Binding a helical surface of a Bacillaceae PRD domain with a nanobody

How do a few loops cover a surface where greasy side chains sit beside charges of both signs? Burying nonpolar groups is favorable, but burying a charge is costly unless it finds a partner. This is the problem at a largely helical site on our target, a PRD domain-containing protein from Bacillaceae. Every structure and binding effect described here is computed, not measured.

The target sequence: MTTIKERLDILKAGDVISSEASTIAEQAVQRLSSQTQKPLPQNKVEMFVTHLASALTRISRRNSIDAPPGELISEIEKSDLLQVAKREISWIQSNWAEEIPQSEIAFLKIHYVSIFQEIKKEEI

The starting nanobody: QLQLVESGGGLVQAGGSMRLSCAASGTISYFELGWHRQAPGKQRELVAKILFNYTSYDDSVKGRFTISRDNTKNTVYLQMNSLKVEDTAVYYCAAIDLDTGFYEYWGQGTQVTVSS

Folding the sequences together gives this model.
Amino acid sequence: MTTIKERLDILKAGDVISSEASTIAEQAVQRLSSQTQKPLPQNKVEMFVTHLASALTRISRRNSIDAPPGELISEIEKSDLLQVAKREISWIQSNWAEEIPQSEIAFLKIHYVSIFQEIKKEEI
Amino acid sequence: QLQLVESGGGLVQAGGSMRLSCAASGTISYFELGWHRQAPGKQRELVAKILFNYTSYDDSVKGRFTISRDNTKNTVYLQMNSLKVEDTAVYYCAAIDLDTGFYEYWGQGTQVTVSS
Repeated sequence: MTTIKERLDILKAGDVISSEASTIAEQAVQRLSSQTQKPLPQNKVEMFVTHLASALTRISRRNSIDAPPGELISEIEKSDLLQVAKREISWIQSNWAEEIPQSEIAFLKIHYVSIFQEIKKEEI
Repeated sequence: QLQLVESGGGLVQAGGSMRLSCAASGTISYFELGWHRQAPGKQRELVAKILFNYTSYDDSVKGRFTISRDNTKNTVYLQMNSLKVEDTAVYYCAAIDLDTGFYEYWGQGTQVTVSS
């Protein structure tokens, strides 16, 4: 199967994402890998890196998208994994020049919580 | 909102071939496209996906199935050769929006039945 690096290279070649966004997305996956001994869930990580790199690219191009559905946001805000998601998002913001809009933060929370839920489930 | 409609399914004998088509209601250029299948009593599984011109396949279908796309016709295809009874399933076309990596669009499915 295609590695995460290969996926990012394909998206970059297709002009979906910038080189700068690709670098941050790859580093974000490395941070996830360092937090567990188990393999990361490939499909969830693929969707996450696609979103993160696309979002950062949109931000640098001054584009925006609509926020995710409000019911999903409400569910994520109640998650016991929200704090670890926020820590990762803070790291992304610290490494990105432009402010990340709340609509994009909401998507990132959904992706991170989904990944951390899968990691936690396999540890049990 | 992208709508997907599969066609081309039906009954085929083992060893035979079949081509599935998936017509999209709009431009598919910036979507990752895929085919999934679900046999009775089993979970839906990824069969093949295509991101631009790069393809990947489940090990069970490598060398037998080929995914392709025609962006000018907004259509995705699955060519299935050397069909086995185990390939019997409902086949679904799927598209993931590359801008969000989040929104997935699905067709209603087409039945493929492989008889021995």

Numbering runs sequentially along each chain. At the start, the binder's CDR2 covers target I10, L11 and V16, while CDR3 stretches to target R58, L72 and F107. Each step makes one or more swaps in the incumbent, the best design so far.

Step 1 is Y54E+Y103V. Binder Y54, in CDR2, rests on target I10, and Y103, in CDR3, on target F107. The pair may render the binder less potent than the incumbent, by prediction. E54 still reaches I10, but V103 leaves F107 and only grazes target M47. Lost aromatic packing or a charge beside I10 could be responsible.

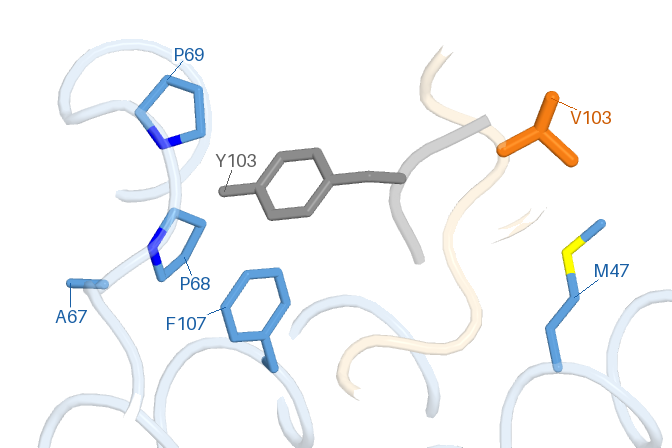
Y103V near target M47, P69 and F107, with the old side chain gray, the new one orange and target residues blue. Only one of the repeated predictions is pictured each time, with dashes for its possible hydrogen bonds; the description keeps to bonds found in a majority of the models.

Step 2 is E32W+F52L. Binder E32, in CDR1, forms a salt bridge with target R7, and F52, in CDR2, covers target I10, G14 and V16. This is likely a large setback for predicted binding. No reliable bound arrangement emerges. Tryptophan cannot replace the ion pair, which may explain the loss.

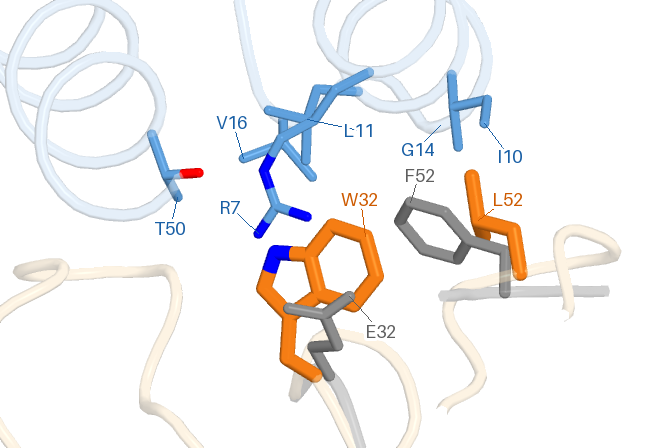
E32W+F52L overlaid on the earlier pose, near target R7, I10 and V16.

Step 3 is F52L+D99G. Binder F52 lies on that same patch, and the backbone of D99, in CDR3, hydrogen-bonds to target R58. Here the call is that predicted binding is up, and this becomes the incumbent. L52 meets target I10, L11 and V16, and G99 keeps the backbone bond. Binder L98 shifts from target L11 and V16 to T50, while binder T100 trades target H51 for F107 and H111. Leucine may fit the aliphatic patch better, though this step cannot separate the swaps.

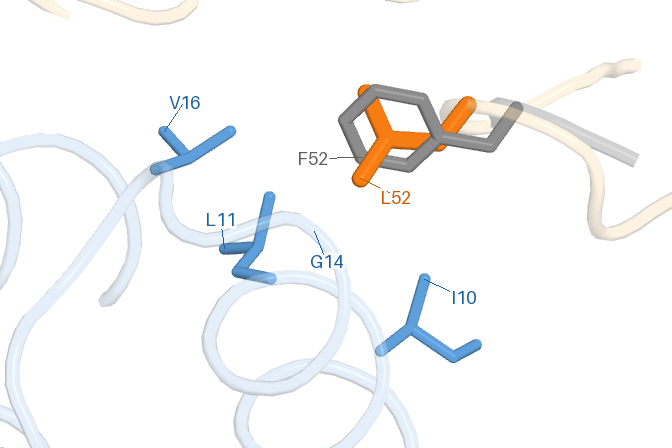
F52L beside target I10, L11, G14 and V16.

Step 4 is Y54I+L98N. Binder Y54 touches target I10, while L98 leans on target T50 and bonds through its backbone to S54. The short version: much worse binding is expected. The complex cannot be modelled with confidence. A polar amide may be a poor substitute for leucine's packing, but the lost ring could also matter.

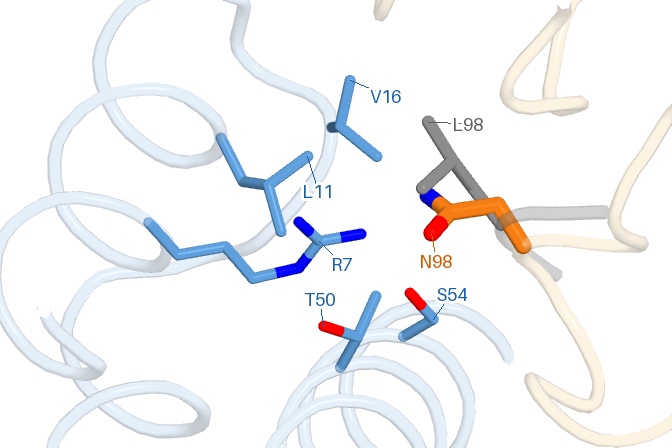
L98N among target L11, V16, T50 and S54.

Step 5 is L51D. Binder L51, in CDR2, nestles against target R7, I10 and L11. Once it is swapped, the binder is predicted to grip far more loosely. No dependable placement is found. Although aspartate might pair with R7, burying its charge against I10 and L11 probably costs too much.

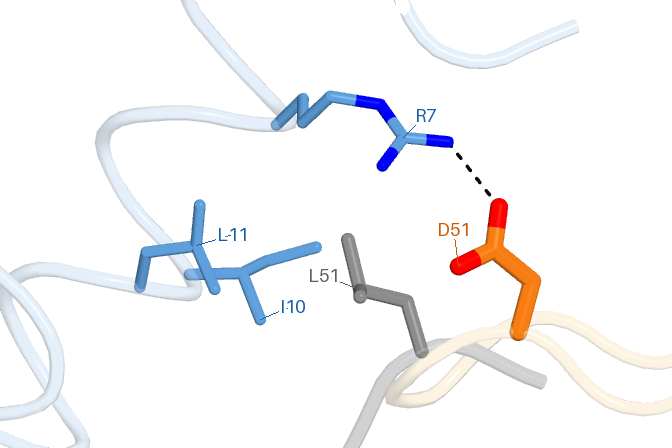
L51D beside target R7, I10 and L11.

Step 6 is L98S+F102Y. In the binder's CDR3, L98 contacts target T50 and S54, and F102 sits against target L72, F107 and I110. The pair may leave the binder far less potent in the prediction, with its position uncertain. Both swaps add a hydroxyl where a nonpolar side chain packs, so either could be costly.

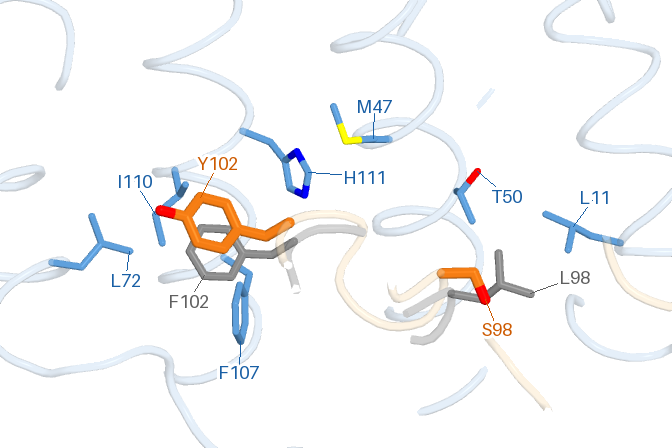
L98S+F102Y with target T50, L72, F107 and I110.

Step 7 is Y54L+Y103H. These binder tyrosines cover target I10 and F107, respectively. The computed result is likely a major setback, with no trustworthy complex to inspect. The smaller replacements may cover those nonpolar residues less well.

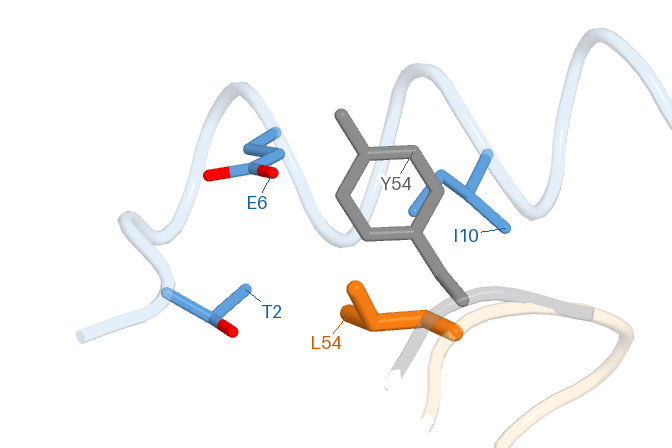
Y54L near target T2, E6 and I10.

Step 8 is G99L+T100G. Binder G99 bonds to target R58, while T100 touches target F107 and makes a backbone bond to H111. The call: predicted binding is down. L99 makes backbone bonds to target S54 and R58, but G100 hardly reaches the target, and binder L98 leaves target T50. The lost contacts plausibly outweigh the added bond.

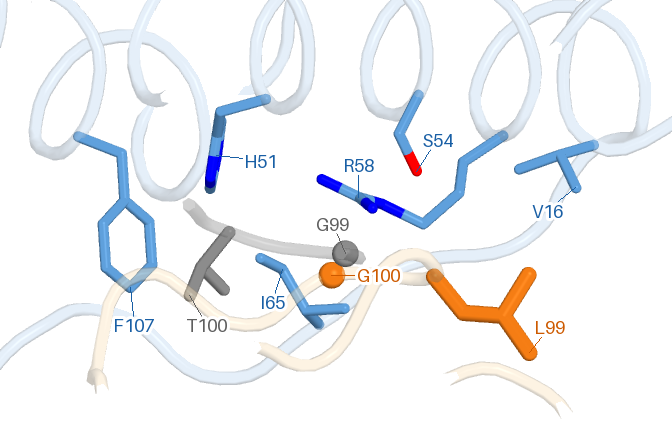
G99L+T100G near target H51, S54, R58 and F107.

Step 9 is L51A+L98K. Binder L51 lies against target R7, I10 and L11, and L98 against target T50. In short, predicted binding is likely much worse. The binder finds no convincing position, perhaps because alanine leaves a gap, lysine brings charge to a packing site, or both.

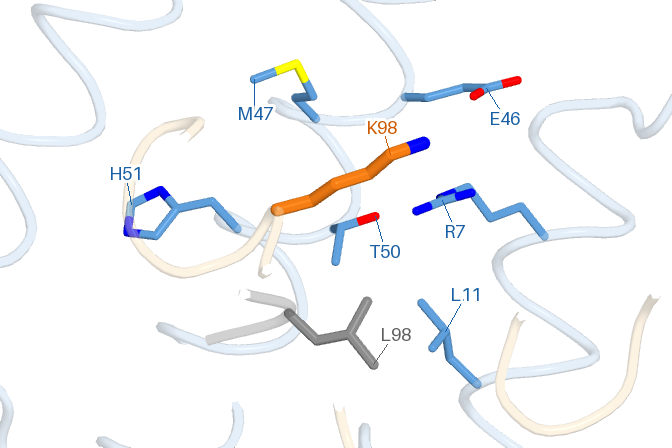
L98K overlaid on the earlier pose, near target R7, E46 and T50.

Step 10 is K49E+L52F. Binder K49, in CDR2, pairs with target E46 while sitting near the like-charged R7, and binder L52 covers target I10, L11 and V16. With both swaps made, a far looser grip is expected, and the geometry is unresolved. Since the starting design accommodates F52, repulsion between E49 and target E46 is the likelier cause.

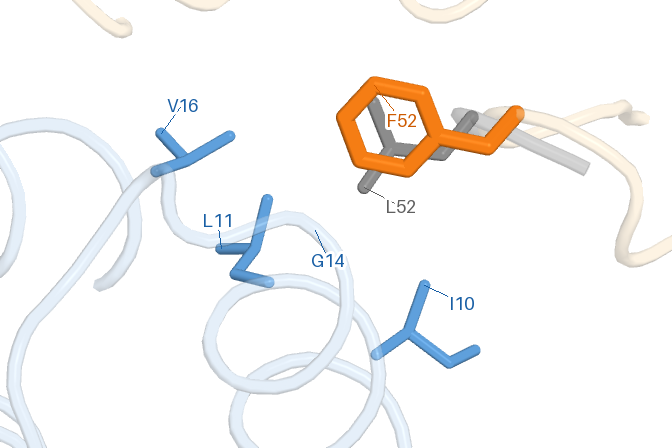
L52F beside target I10, L11, G14 and V16.

Step 11 is T100Y+Y103F. Both binder residues touch target F107, and T100 also bonds to target H111. The prediction is that the pair may make the binder less potent. Y100 lies on target I65 and F107, its backbone bond moving to H51, while F103 has no lasting contact. The new ring may displace residue 103, or that residue's hydroxyl may matter.

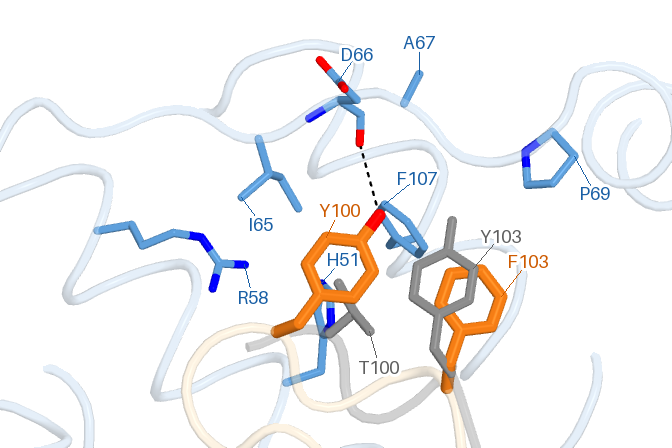
T100Y+Y103F near target H51, I65 and F107.

Step 12 is G101R+Y103N. Binder G101, in CDR3, skims target M47, H51 and H111, and Y103 rests on target F107. This is likely a severe setback in modelled binding, and no clear docking results. Arginine may not fit where glycine does, and asparagine gives up an aromatic face.

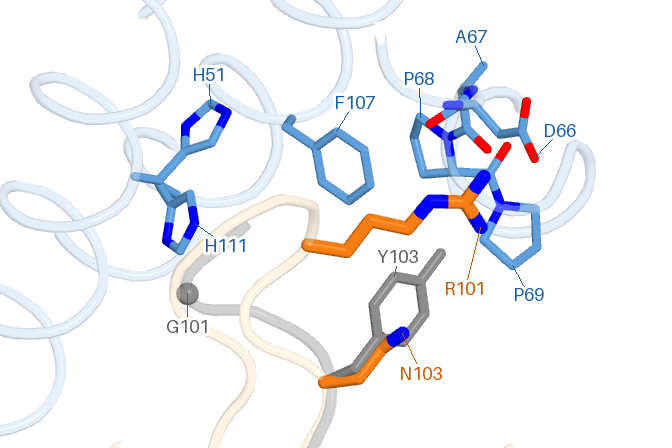
G101R+Y103N overlaid on the earlier pose, near target H51, F107 and H111.

Step 13 is E32W+L98N. Binder E32 pairs with target R7, close to the like-charged E46, and binder L98 contacts target T50 and S54. The call here is that predicted binding is sharply down. The new contacts cannot be assigned, but losing either the salt bridge or the leucine packing could account for it.

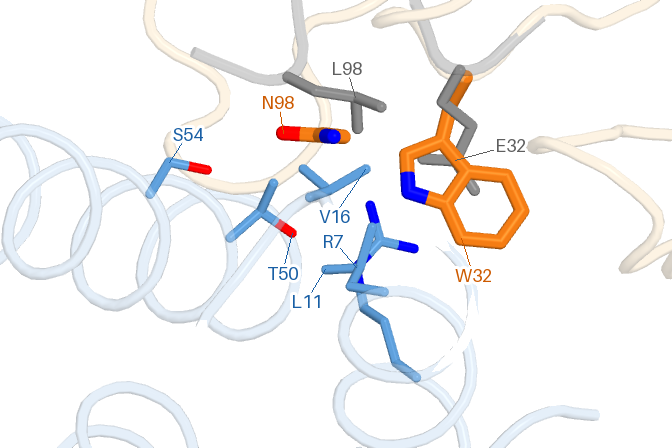
E32W+L98N overlaid on the earlier pose, near target R7, T50 and S54.

Step 14 is E32Y+F102Y. Binder E32 bridges to target R7, and F102 meets target L72, F107 and I110. The short version: far weaker predicted binding, without a credible structure. Tyrosine removes a charge at one site and adds polarity at the other, and either may hurt.

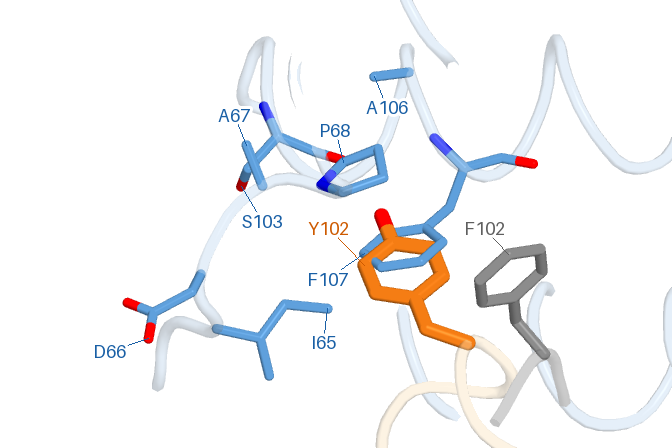
F102Y overlaid on the earlier pose, near target I65, P68 and F107.

Step 15 is T55P+S56D. Neither of these binder CDR2 residues touches the target consistently. Once they are swapped, the binder is predicted to grip far more tightly, and it becomes the incumbent. D56 rests against target M1 and hydrogen-bonds to both the backbone and side chain of T2, while binder L52 loses target L11. The carboxylate is a good acceptor for these bonds, which may explain the gain. P55 makes no steady contact but could help by stiffening the backbone.

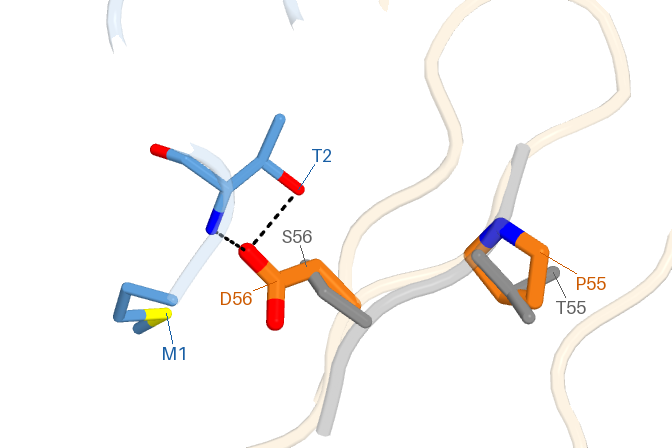
T55P+S56D beside target M1 and T2.

Step 16 is T100G. Binder T100 touches target F107 and bonds through its backbone to H111. By prediction, this swap may render the binder far less potent. G100 only brushes target H51, R58 and I65, and binder I96 and Y103 lose target M47 and F107, respectively. Threonine probably both packs and steadies the loop in a way that flexible glycine cannot.

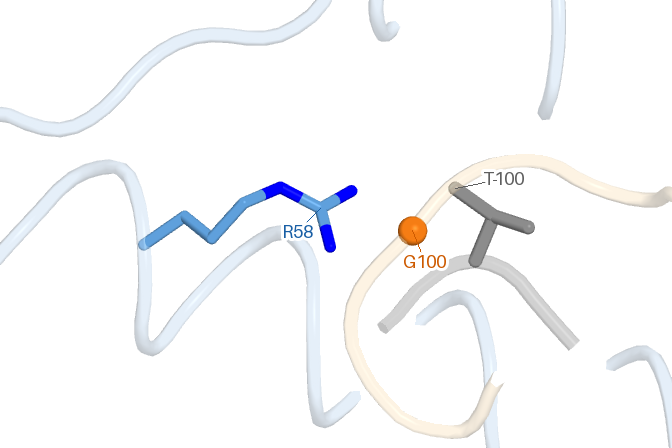
T100G near target R58, with the old binder overlaid on the new pose.

Step 17 is G99D. Binder G99 holds target R58 through a backbone bond. The swap is likely an improvement in predicted binding, and it is carried forward. D99, the starting residue, keeps that bond and now adds a salt bridge to R58, the probable source of the gain. This suggests that F52L drives the result of step 3, although the background differs.

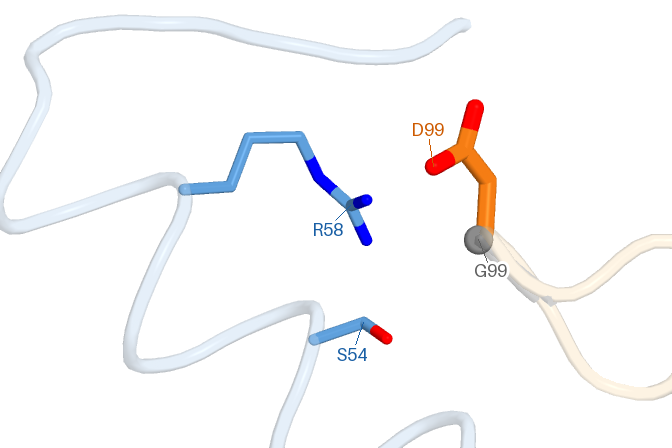
G99D beside target S54 and R58.

Step 18 is G101Q+F102N. Binder G101 skims target M47, H51 and H111, while F102 presses on target L72, F107 and I110. The call: computed binding is far down. Both new residues make only glancing contact, and binder I96 and Y103 lose their packing too. Removing the ring from its nonpolar cluster is a likely cause, though glutamine may contribute.

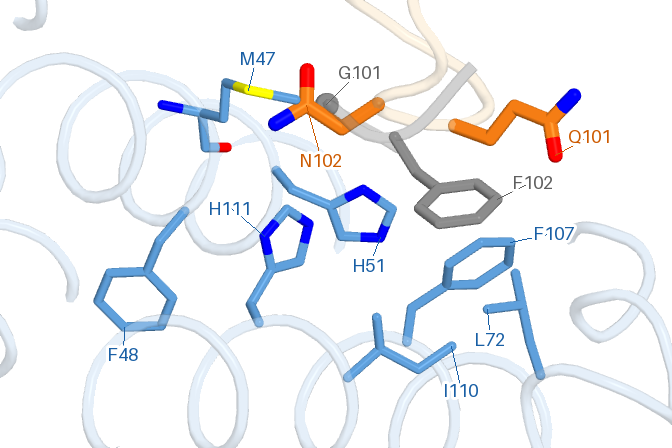
G101Q+F102N among target M47, H51, L72, F107 and I110.

Step 19 is D99T+G101N. Binder D99 pairs with target R58, and G101 lightly touches target M47, H51 and H111. In brief, much worse binding is predicted. T99 keeps the backbone bond but not the salt bridge. N101 settles on target M47, T50 and H51, while binder I96 and L98 lose M47 and T50. Its new contacts may come at its neighbors' expense.

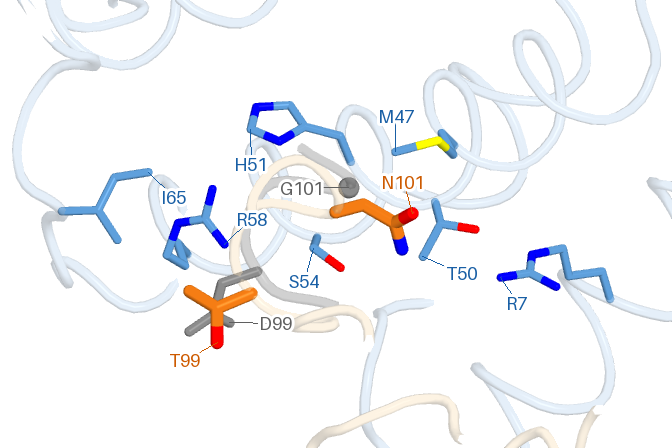
D99T+G101N near target M47, T50, H51 and R58.

The best design of the series is the incumbent from step 17. It differs from the start by F52L+T55P+S56D and is predicted to bind far better, with a confidently modelled interface.

Its sequence: QLQLVESGGGLVQAGGSMRLSCAASGTISYFELGWHRQAPGKQRELVAKILLNYPDYDDSVKGRFTISRDNTKNTVYLQMNSLKVEDTAVYYCAAIDLDTGFYEYWGQGTQVTVSS

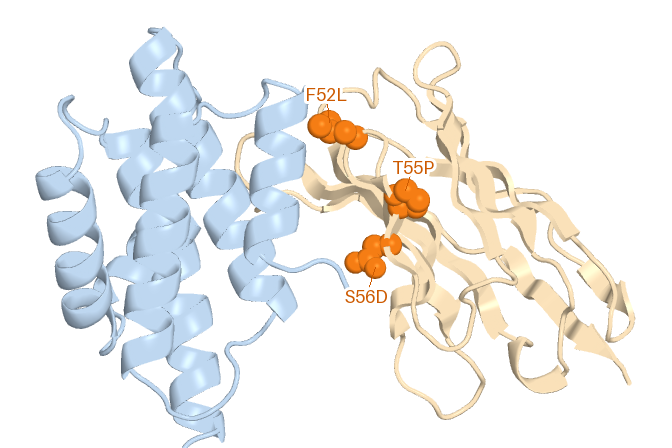
The whole final complex, with the target pale blue, the binder pale orange and side chains that differ from the start as orange spheres.

The predictions favor nonpolar cover for two target patches. Binder L51, L52 and Y54 gather around target I10, and binder T100, F102 and Y103 around target F107. Between them, binder I96 and L98 cover target M47 and T50. The favored polar residues each have a partner: binder E32 with target R7, K49 with target E46, D99 with target R58, and D56, alongside P55, with target T2.

The clearest things to avoid, each tested alone, are aspartate at binder position 51 and glycine at 100. Paired swaps argue less directly against polar residues at 98 or 102, replacing glycine at 101, giving up the tyrosines at 54 and 103, and breaking the salt bridges at 32 and 49.